Student: What is the target?

Tutor: A DUF2509 domain-containing protein from Siccibacter, possibly just one domain of it. Its site combines a helical face with a loop rich in aromatic residues.

Student: Here is the target sequence: MNRVTGFSTIGMAMMLLLPGTLMLGSLQRQLSAHGFAVASESHAIRAFAQAEAALAWATYQRWQPDDQWQCRAAENGPGRACLRRTEKYRVMLAGQSGAEGNAITLWQAAILENGSVSATSHGWSDFCPFREVGKCTLP

And the starting design, an 84-residue minibinder: GEEELKEFLLEKLEEIKEEVSKLGPAGRLLKFIIKRLIRKIEQGITLDNIEINLFGLKERAKNGEVKAQFQALIERIEEYKASQ

A model of the two together, with the target as the first chain:
Amino acid sequence: MNRVTGFSTIGMAMMLLLPGTLMLGSLQRQLSAHGFAVASESHAIRAFAQAEAALAWATYQRWQPDDQWQCRAAENGPGRACLRRTEKYRVMLAGQSGAEGNAITLWQAAILENGSVSATSHGWSDFCPFREVGKCTLP
Amino acid sequence: GEEELKEFLLEKLEEIKEEVSKLGPAGRLLKFIIKRLIRKIEQGITLDNIEINLFGLKERAKNGEVKAQFQALIERIEEYKASQ
């Protein structure tokens, strides 16, 4: 490599242009990543809302649960709700967002009497509430 | 006691929330879930419910340092429960 090329007019121009092009590329990647991050967060908010709507819808339905999951399409949105018995008068509700991306499932423990469902005040979870993870597998 | 533990958890969850928000789209999802957990703790959920959600957050986190932070909070809850 010629030492003079590092100090020639062409070499000095390249030393100025290279950092500039690298900085422009970095800025463009940052802007693209920011756009993806905003879109991803909006999708998550929508998915959580769909799952919560499905849970709310399920509390207005009458159910005859057993020890297996029973699922119904929610009538108030694109999600679905599932329900299974956990004890004689207790059930677990699962609300699941629609299929427009990675689905979100939210969980709500509830009391069941005569087919009517009432959410318990501390029964929610954003994650599988059972120690046996297989119990959270929805059909 | 338990109230002091919950205040400690809230402080650490705020720190983790800010840290994961810088990790791209997956971190932004974790941020949202952590924010939901913080609100529920402020509303008075039980330690068992907090622990369930910390386990879920740990399993979802892909960054090893973030996983370790959630695990440390879980262990703090277990230490408190063992002392009762």
């Amino acid at each position: 490599m010629n030492r003079v090329t590092g100090f020639s007019t062409i070499g000095m121009a390249m030393m100025l242009l290279l950092p500039g092009t690298l900085m422009l590329g970095s800025l463009q990647r940052q802007l693209s990543a920011h756009g993806f991050a905003v879109a991803s967060e909006s999708h998550a908010i929508r998915a959580f809302a769909q799952a919560e709507a499905a849970l709310a819808w399920a509390t207005y339905q009458r159910w005859q649960p057993d020890d297996q999951w029973q699922c119904r399409a929610a009538e108030n949105g694109p999600g679905r709700a599932c329900l299974r018995r956990t004890e004689k008068y207790r059930v677990m509700l699962a609300g699941q967002s629609g299929a427009e991306g990675n689905a979100i499932t939210l969980w709500q423990a509830a009391i069941l009497e005569n087919g009517s469902v009432s959410a318990t005040s501390h029964g929610w979870s954003d994650f599988c509430p059972f120690r046996e993870v297989g119990k959270c597998t929805l059909p | 006691g338990e109230e002091e533990l919950k205040e400690f958890l809230l402080e650490k969850l705020e720190e983790i929330k800010e840290e994961v928000s810088k990790l791209g789209p997956a971190g932004r999802l974790l941020k949202f879930i952590i924010k939901r957990l913080i609100r529920k703790i402020e509303q008075g959920i039980t330690l068992d419910n907090i622990e369930i959600n910390l386990f879920g957050l740990k399993e979802r986190a892909k960054n090893g340092e973030v996983k370790a932070q959630f695990q440390a909070l879980i262990e703090r809850i277990e230490e408190y429960k063992a002392s009762q």

How do they meet?

Tutor: Binder helix 2 lies against Phe48 of the target helix, while helices 2 and 3 both reach the target loop around Trp124 and Phe127. All structures and outcomes here are computed, with each effect coming from a comparison of predicted interfaces rather than a measurement. Every round changes the best design so far.

Student: What does R36N/N53Q do?

Tutor: It underperforms badly in silico. Binder Arg36 starts with salt bridges to target Glu52 and Asp126, and binder Asn53 hydrogen-bonds to target Ser125 and the Asp126 backbone. The variant cannot be placed reliably, perhaps because one substitution removes a charge and the other lengthens a closely fitted amide.

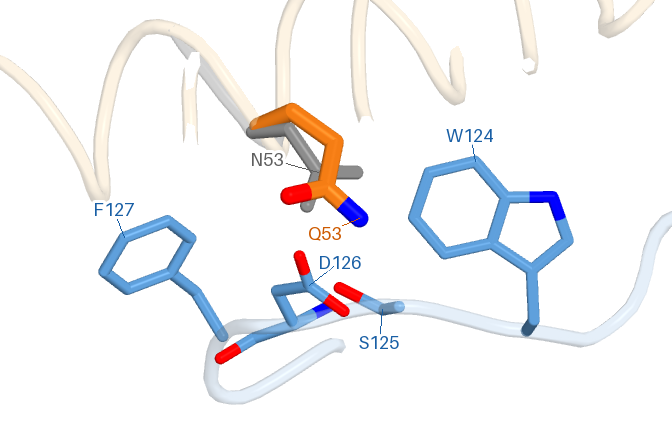
N53Q, laid onto the earlier pose, beside target Trp124 to Phe127, with the old side chain gray, the new one orange and target residues blue. The close-ups each come from a single predicted structure, whose polar contacts are dashed; the discussion ignores those that don't recur across predictions.

Student: How about I45S/I52M?

Tutor: Predicted binding is essentially unchanged, so neither is kept. Serine gives up the packing of binder Ile45 against target Trp124, while methionine settles on target Pro129, which isoleucine only grazes. The binder also shifts, and losses and gains may cancel.

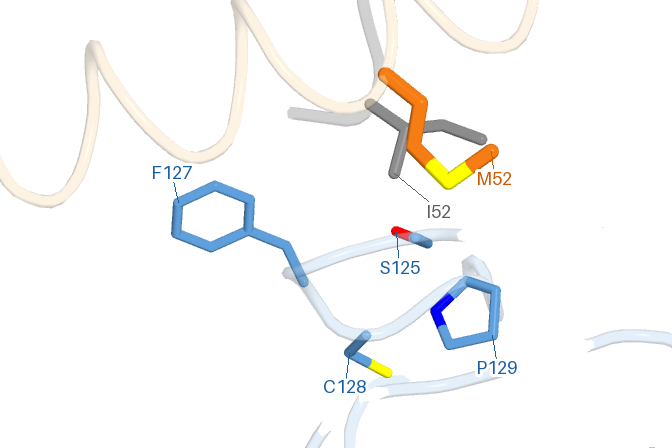
I52M near target Ser125, Phe127, Cys128 and Pro129.

Student: And L57F/R60E?

Tutor: The pair is predicted to destabilize the complex severely. Binder Phe57 still rests on target Phe127, and binder Glu60 meets target Leu31. But the pose moves, and binder Asn53 loses its contacts with target Trp124 and Ser125. The bulkier ring or the reversed charge could be responsible.

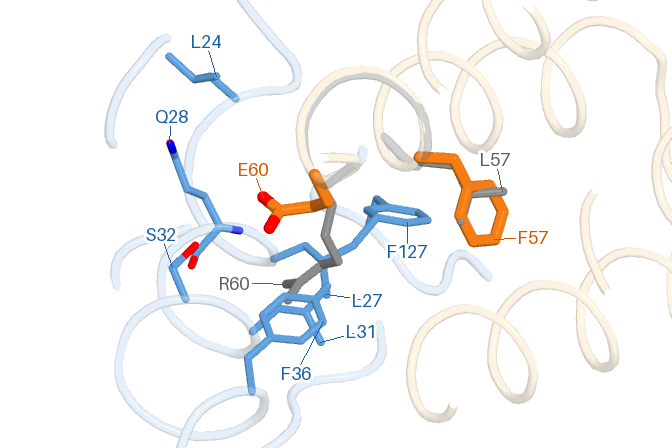
L57F/R60E near target Leu31 and Phe127, with the old binder laid onto the new pose.

Student: What happens with K40R/N53S?

Tutor: That is expected to reduce affinity. Binder Arg40 stays on target Trp124 and adds a salt bridge to Asp126. Serine at 53, however, only brushes target Phe127, and seems too short for the hydrogen bonds asparagine makes with the loop.

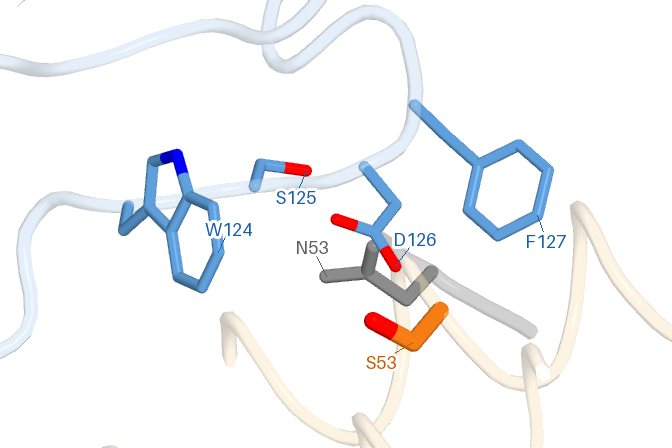
N53S beside target Trp124, Ser125, Asp126 and Phe127.

Student: What about N49R/G56Y?

Tutor: Expect it to hurt a great deal. Binder Asn49 hydrogen-bonds to the backbone of target His122 and Trp124, and binder Gly56 sits just off target Phe127. With two much larger side chains, no dependable pose emerges, possibly from crowding.

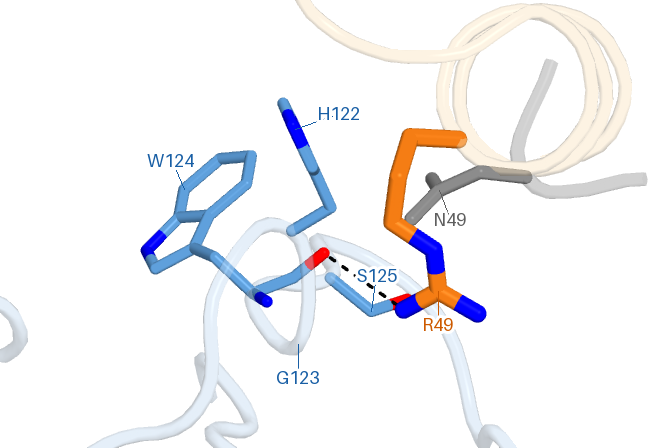
N49R beside target His122, Gly123, Trp124 and Ser125.

Student: Then R28M/L29A?

Tutor: This is predicted to diminish binding sharply. Binder Arg28 and Leu29 only skim the target helix, near Glu41 and Phe48 respectively, yet the variant has no trustworthy placement. Such light contacts do not explain the drop.

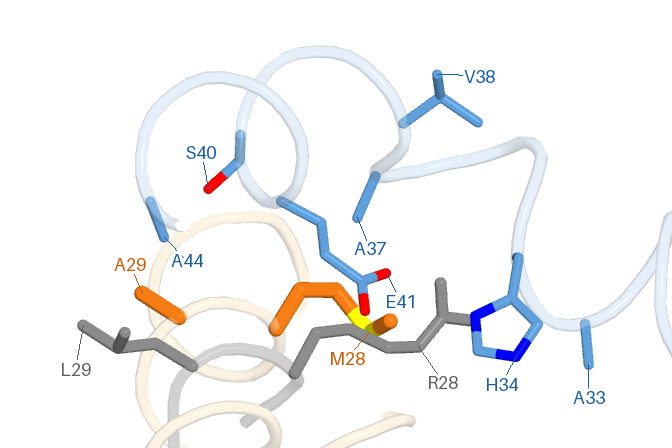
R28M/L29A along the target helix, including Ala37, Glu41 and Ala44.

Student: What comes of F32I/I33Y?

Tutor: It is expected to enhance affinity greatly, and becomes the best design so far. Binder Ile32 keeps packing on target Phe48, though it drops the contact with target Ile45. Binder Tyr33 retains target Phe48 and Phe127 and adds Asp126. Nearby, binder Leu29 now reaches target Phe48, and binder Lys31 forms a salt bridge with target Glu41. A broad ring plausibly fills the space between the target's helix and loop, but the two substitutions share the credit.

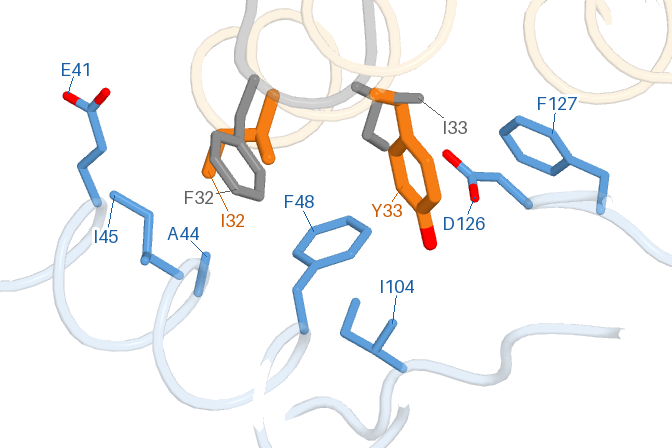
F32I/I33Y near target Ile45, Phe48, Asp126 and Phe127.

Student: From there, Y33A/I52V?

Tutor: A large loss of affinity is expected. Alanine at 33 scarcely reaches target Phe48, Asp126 or Phe127, all of which tyrosine covers. Binder position 52 stays peripheral as valine, so the missing ring is the likelier cause.

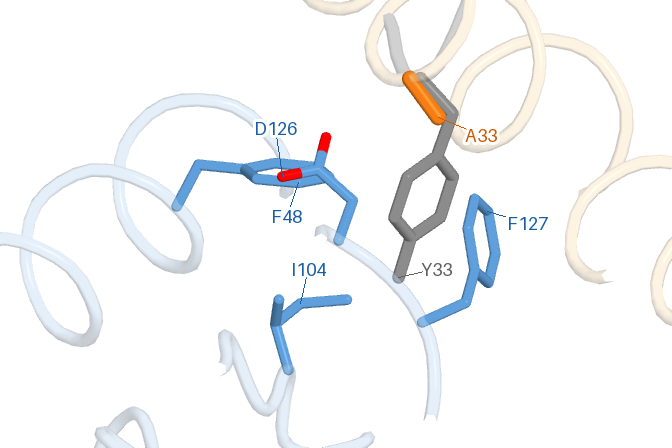
Y33A amid target Phe48, Ile104, Asp126 and Phe127.

Student: How does R28I/G56Y fare?

Tutor: It underperforms by a wide margin in silico. Isoleucine at 28 trades target Ala37 for Ser40 and Glu41. Binder Tyr56 lies on target Phe127 and hydrogen-bonds to the Cys128 backbone, but binder Asn53 loses both its hydrogen bonds. The new ring may disturb that polar fit.

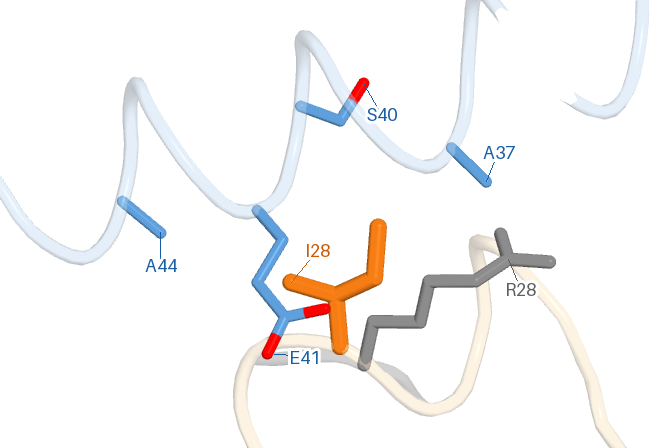
R28I beside target Ala37, Ser40, Glu41 and Ala44.

Student: And K40T/N53S?

Tutor: Together they are expected to hurt. Threonine at 40 loses the contact that lysine's long chain makes with target Trp124, and binder Ile45 leaves that ring too. Binder Ser53 touches target Phe127 but makes neither hydrogen bond, a loss shared with the earlier serine variant.

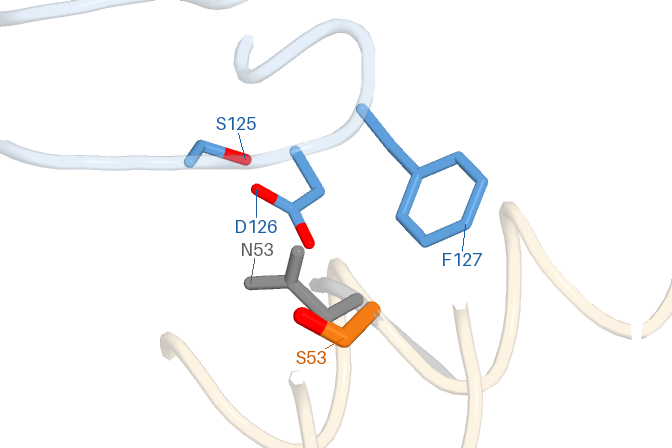
N53S beside target Ser125, Asp126 and Phe127.

Student: What does R36Q/N49F bring?

Tutor: It is predicted to destabilize the complex strongly. Binder Gln36 keeps target Phe48 and hydrogen-bonds to target Glu52, but a neutral amide cannot form arginine's two salt bridges. Binder Phe49 lies along target Gly123 to Ser125, with no side-chain donor for the His122 backbone. Either lost polar interaction could be costly.

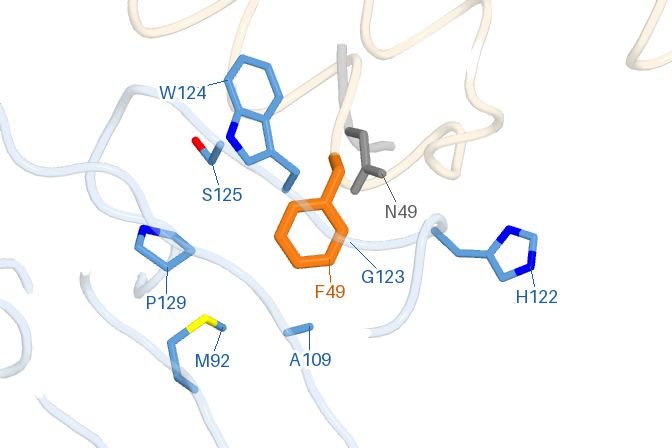
N49F beside target His122, Gly123, Trp124 and Ser125.

Student: What about Y33T/I45F?

Tutor: The prediction is greatly diminished binding. Of tyrosine's three target partners, threonine keeps only Phe127. Binder Phe45 covers target His122 and Trp124, yet binder Asn49 and Asn53 lose hydrogen bonds to the loop. The added aromatic contact apparently cannot compensate.

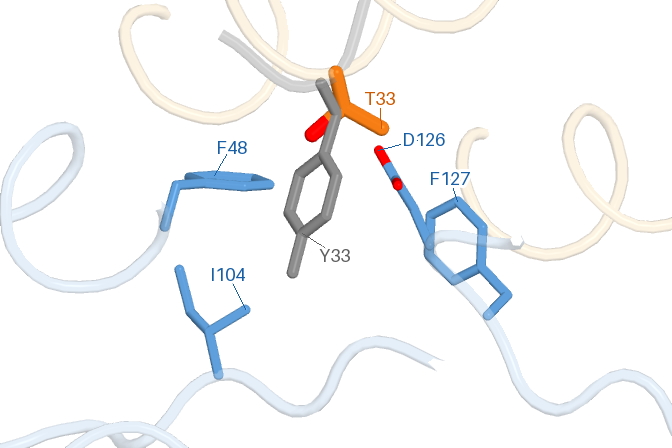
Y33T amid target Phe48, Ile104, Asp126 and Phe127.

Student: How about L29I/G56W?

Tutor: In silico, it underperforms heavily. Isoleucine at 29 loses leucine's contact with target Phe48. Tryptophan at 56, like tyrosine, meets target Phe127 and the Cys128 backbone. Every variant with a ring there has fared poorly, which suggests glycine suits the spot, although each carries a second substitution.

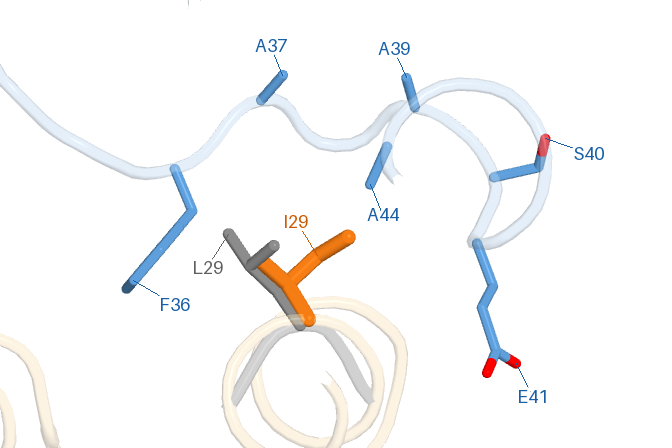
L29I near target Ser40, Glu41 and Ala44, with the old binder laid onto the new pose.

Student: And Y33L/R60I?

Tutor: That is expected to reduce affinity substantially. Binder Leu33 holds target Phe48 and Asp126 but misses Phe127, while binder Ile60 just grazes target Leu31. The pose shifts, and binder Leu57 also leaves target Phe127. Hydrophobicity alone may not replace tyrosine's reach.

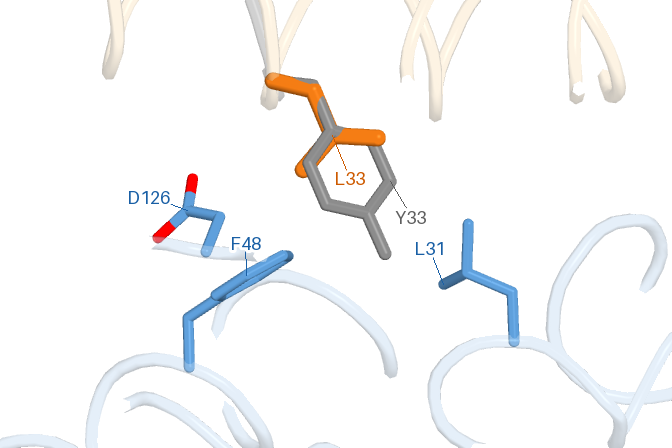
Y33L with target Leu31, Phe48 and Asp126, the old binder laid onto the new pose.

Student: What happens with K40L/L57I?

Tutor: It is expected to hurt considerably. The new side chains keep their target partners, Trp124 for position 40 and Phe127 for 57. Elsewhere, binder Tyr33 loses target Asp126 and binder Lys31 its salt bridge, while other contacts appear. The contacts give no clear reason for so large a decline.

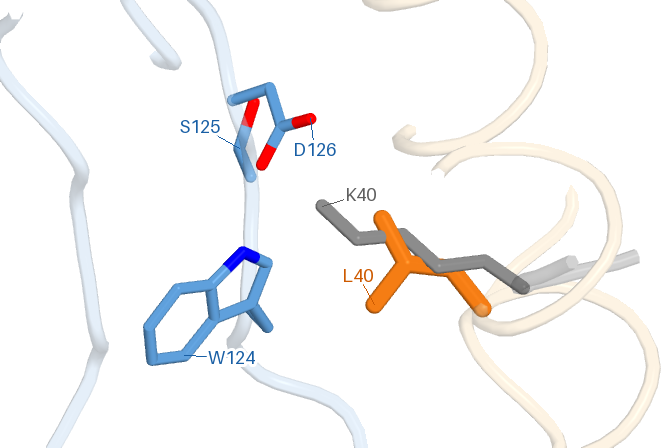
K40L beside target Trp124, Ser125 and Asp126.

Student: Then K31V/K40R?

Tutor: Expected affinity stays about level, and neither is carried forward. Valine at 31 gives up the salt bridge to target Glu41, while arginine at 40 keeps target Trp124 and gains one to Asp126. The two may offset each other. This also points toward serine as the problem in K40R/N53S.

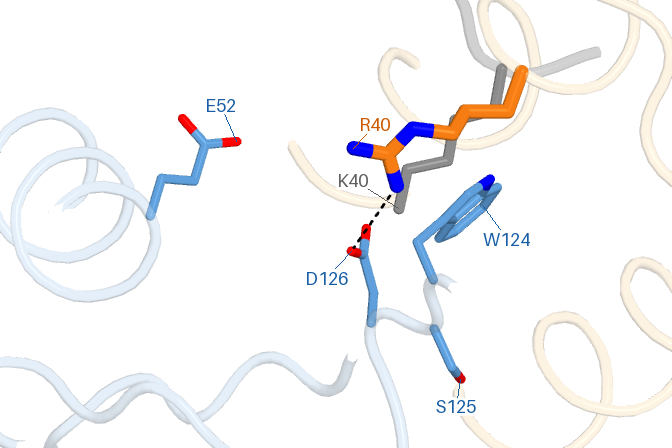
K40R near target Glu52, Trp124, Ser125 and Asp126.

Student: What does R28I/I45Q do?

Tutor: It is predicted to boost binding, and both substitutions are kept. Binder Ile28 again rests on target Ser40 and Glu41. Binder Gln45 contacts target His122 as well as Trp124, and binder Thr46 joins it on His122, although binder Leu29 leaves target Phe48. Glutamine's flexible polar chain may suit this edge of the loop. Neither substitution is isolated, but the result implicates tyrosine in the earlier R28I/G56Y loss.

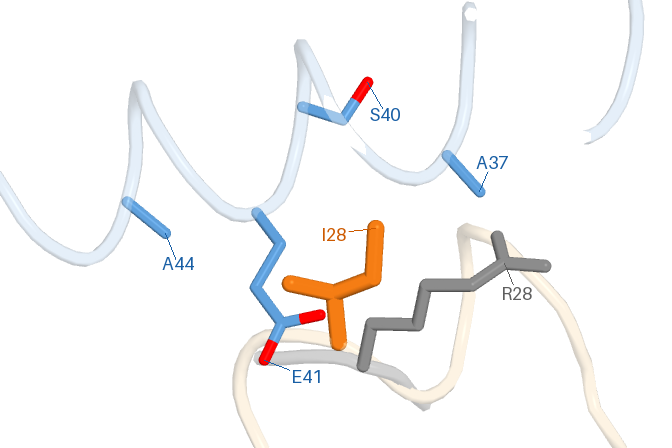
R28I against target Ala37, Ser40, Glu41 and Ala44.

Student: Which design is best overall?

Tutor: The one carrying R28I/F32I/I33Y/I45Q, which far outperforms the start in silico and has a confidently predicted interface.

Its sequence is: GEEELKEFLLEKLEEIKEEVSKLGPAGILLKIYIKRLIRKIEQGQTLDNIEINLFGLKERAKNGEVKAQFQALIERIEEYKASQ

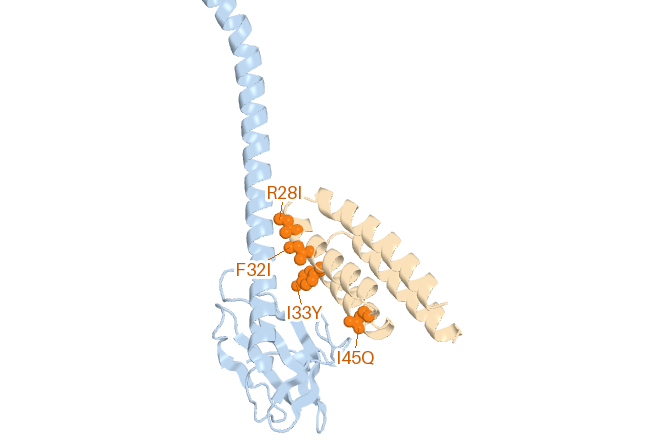
The whole final complex, with the target pale blue, the binder pale orange and the side chains that differ from the start as orange spheres.

Student: So what does this target want from a binder?

Tutor: The predictions favor a hydrophobic core over target Phe48 and Phe127, with isoleucine at binder position 32, leucine at 57 and tyrosine at 33 spanning both rings. Around it they favor Arg36 to pair with target Glu52 and Asp126, and Asn49 and Asn53 to hydrogen-bond along the target loop. Lysine or arginine at 40 suits target Trp124, and at the edges they favor binder Ile28 with Gln45.

They disfavor smaller side chains at 33, a neutral residue at 36, replacing either asparagine, and rings at 56. Since the substitutions all come in pairs, these preferences are inferences. Extra contacts tend not to pay off in the predictions when the hydrogen bonds to the loop are lost.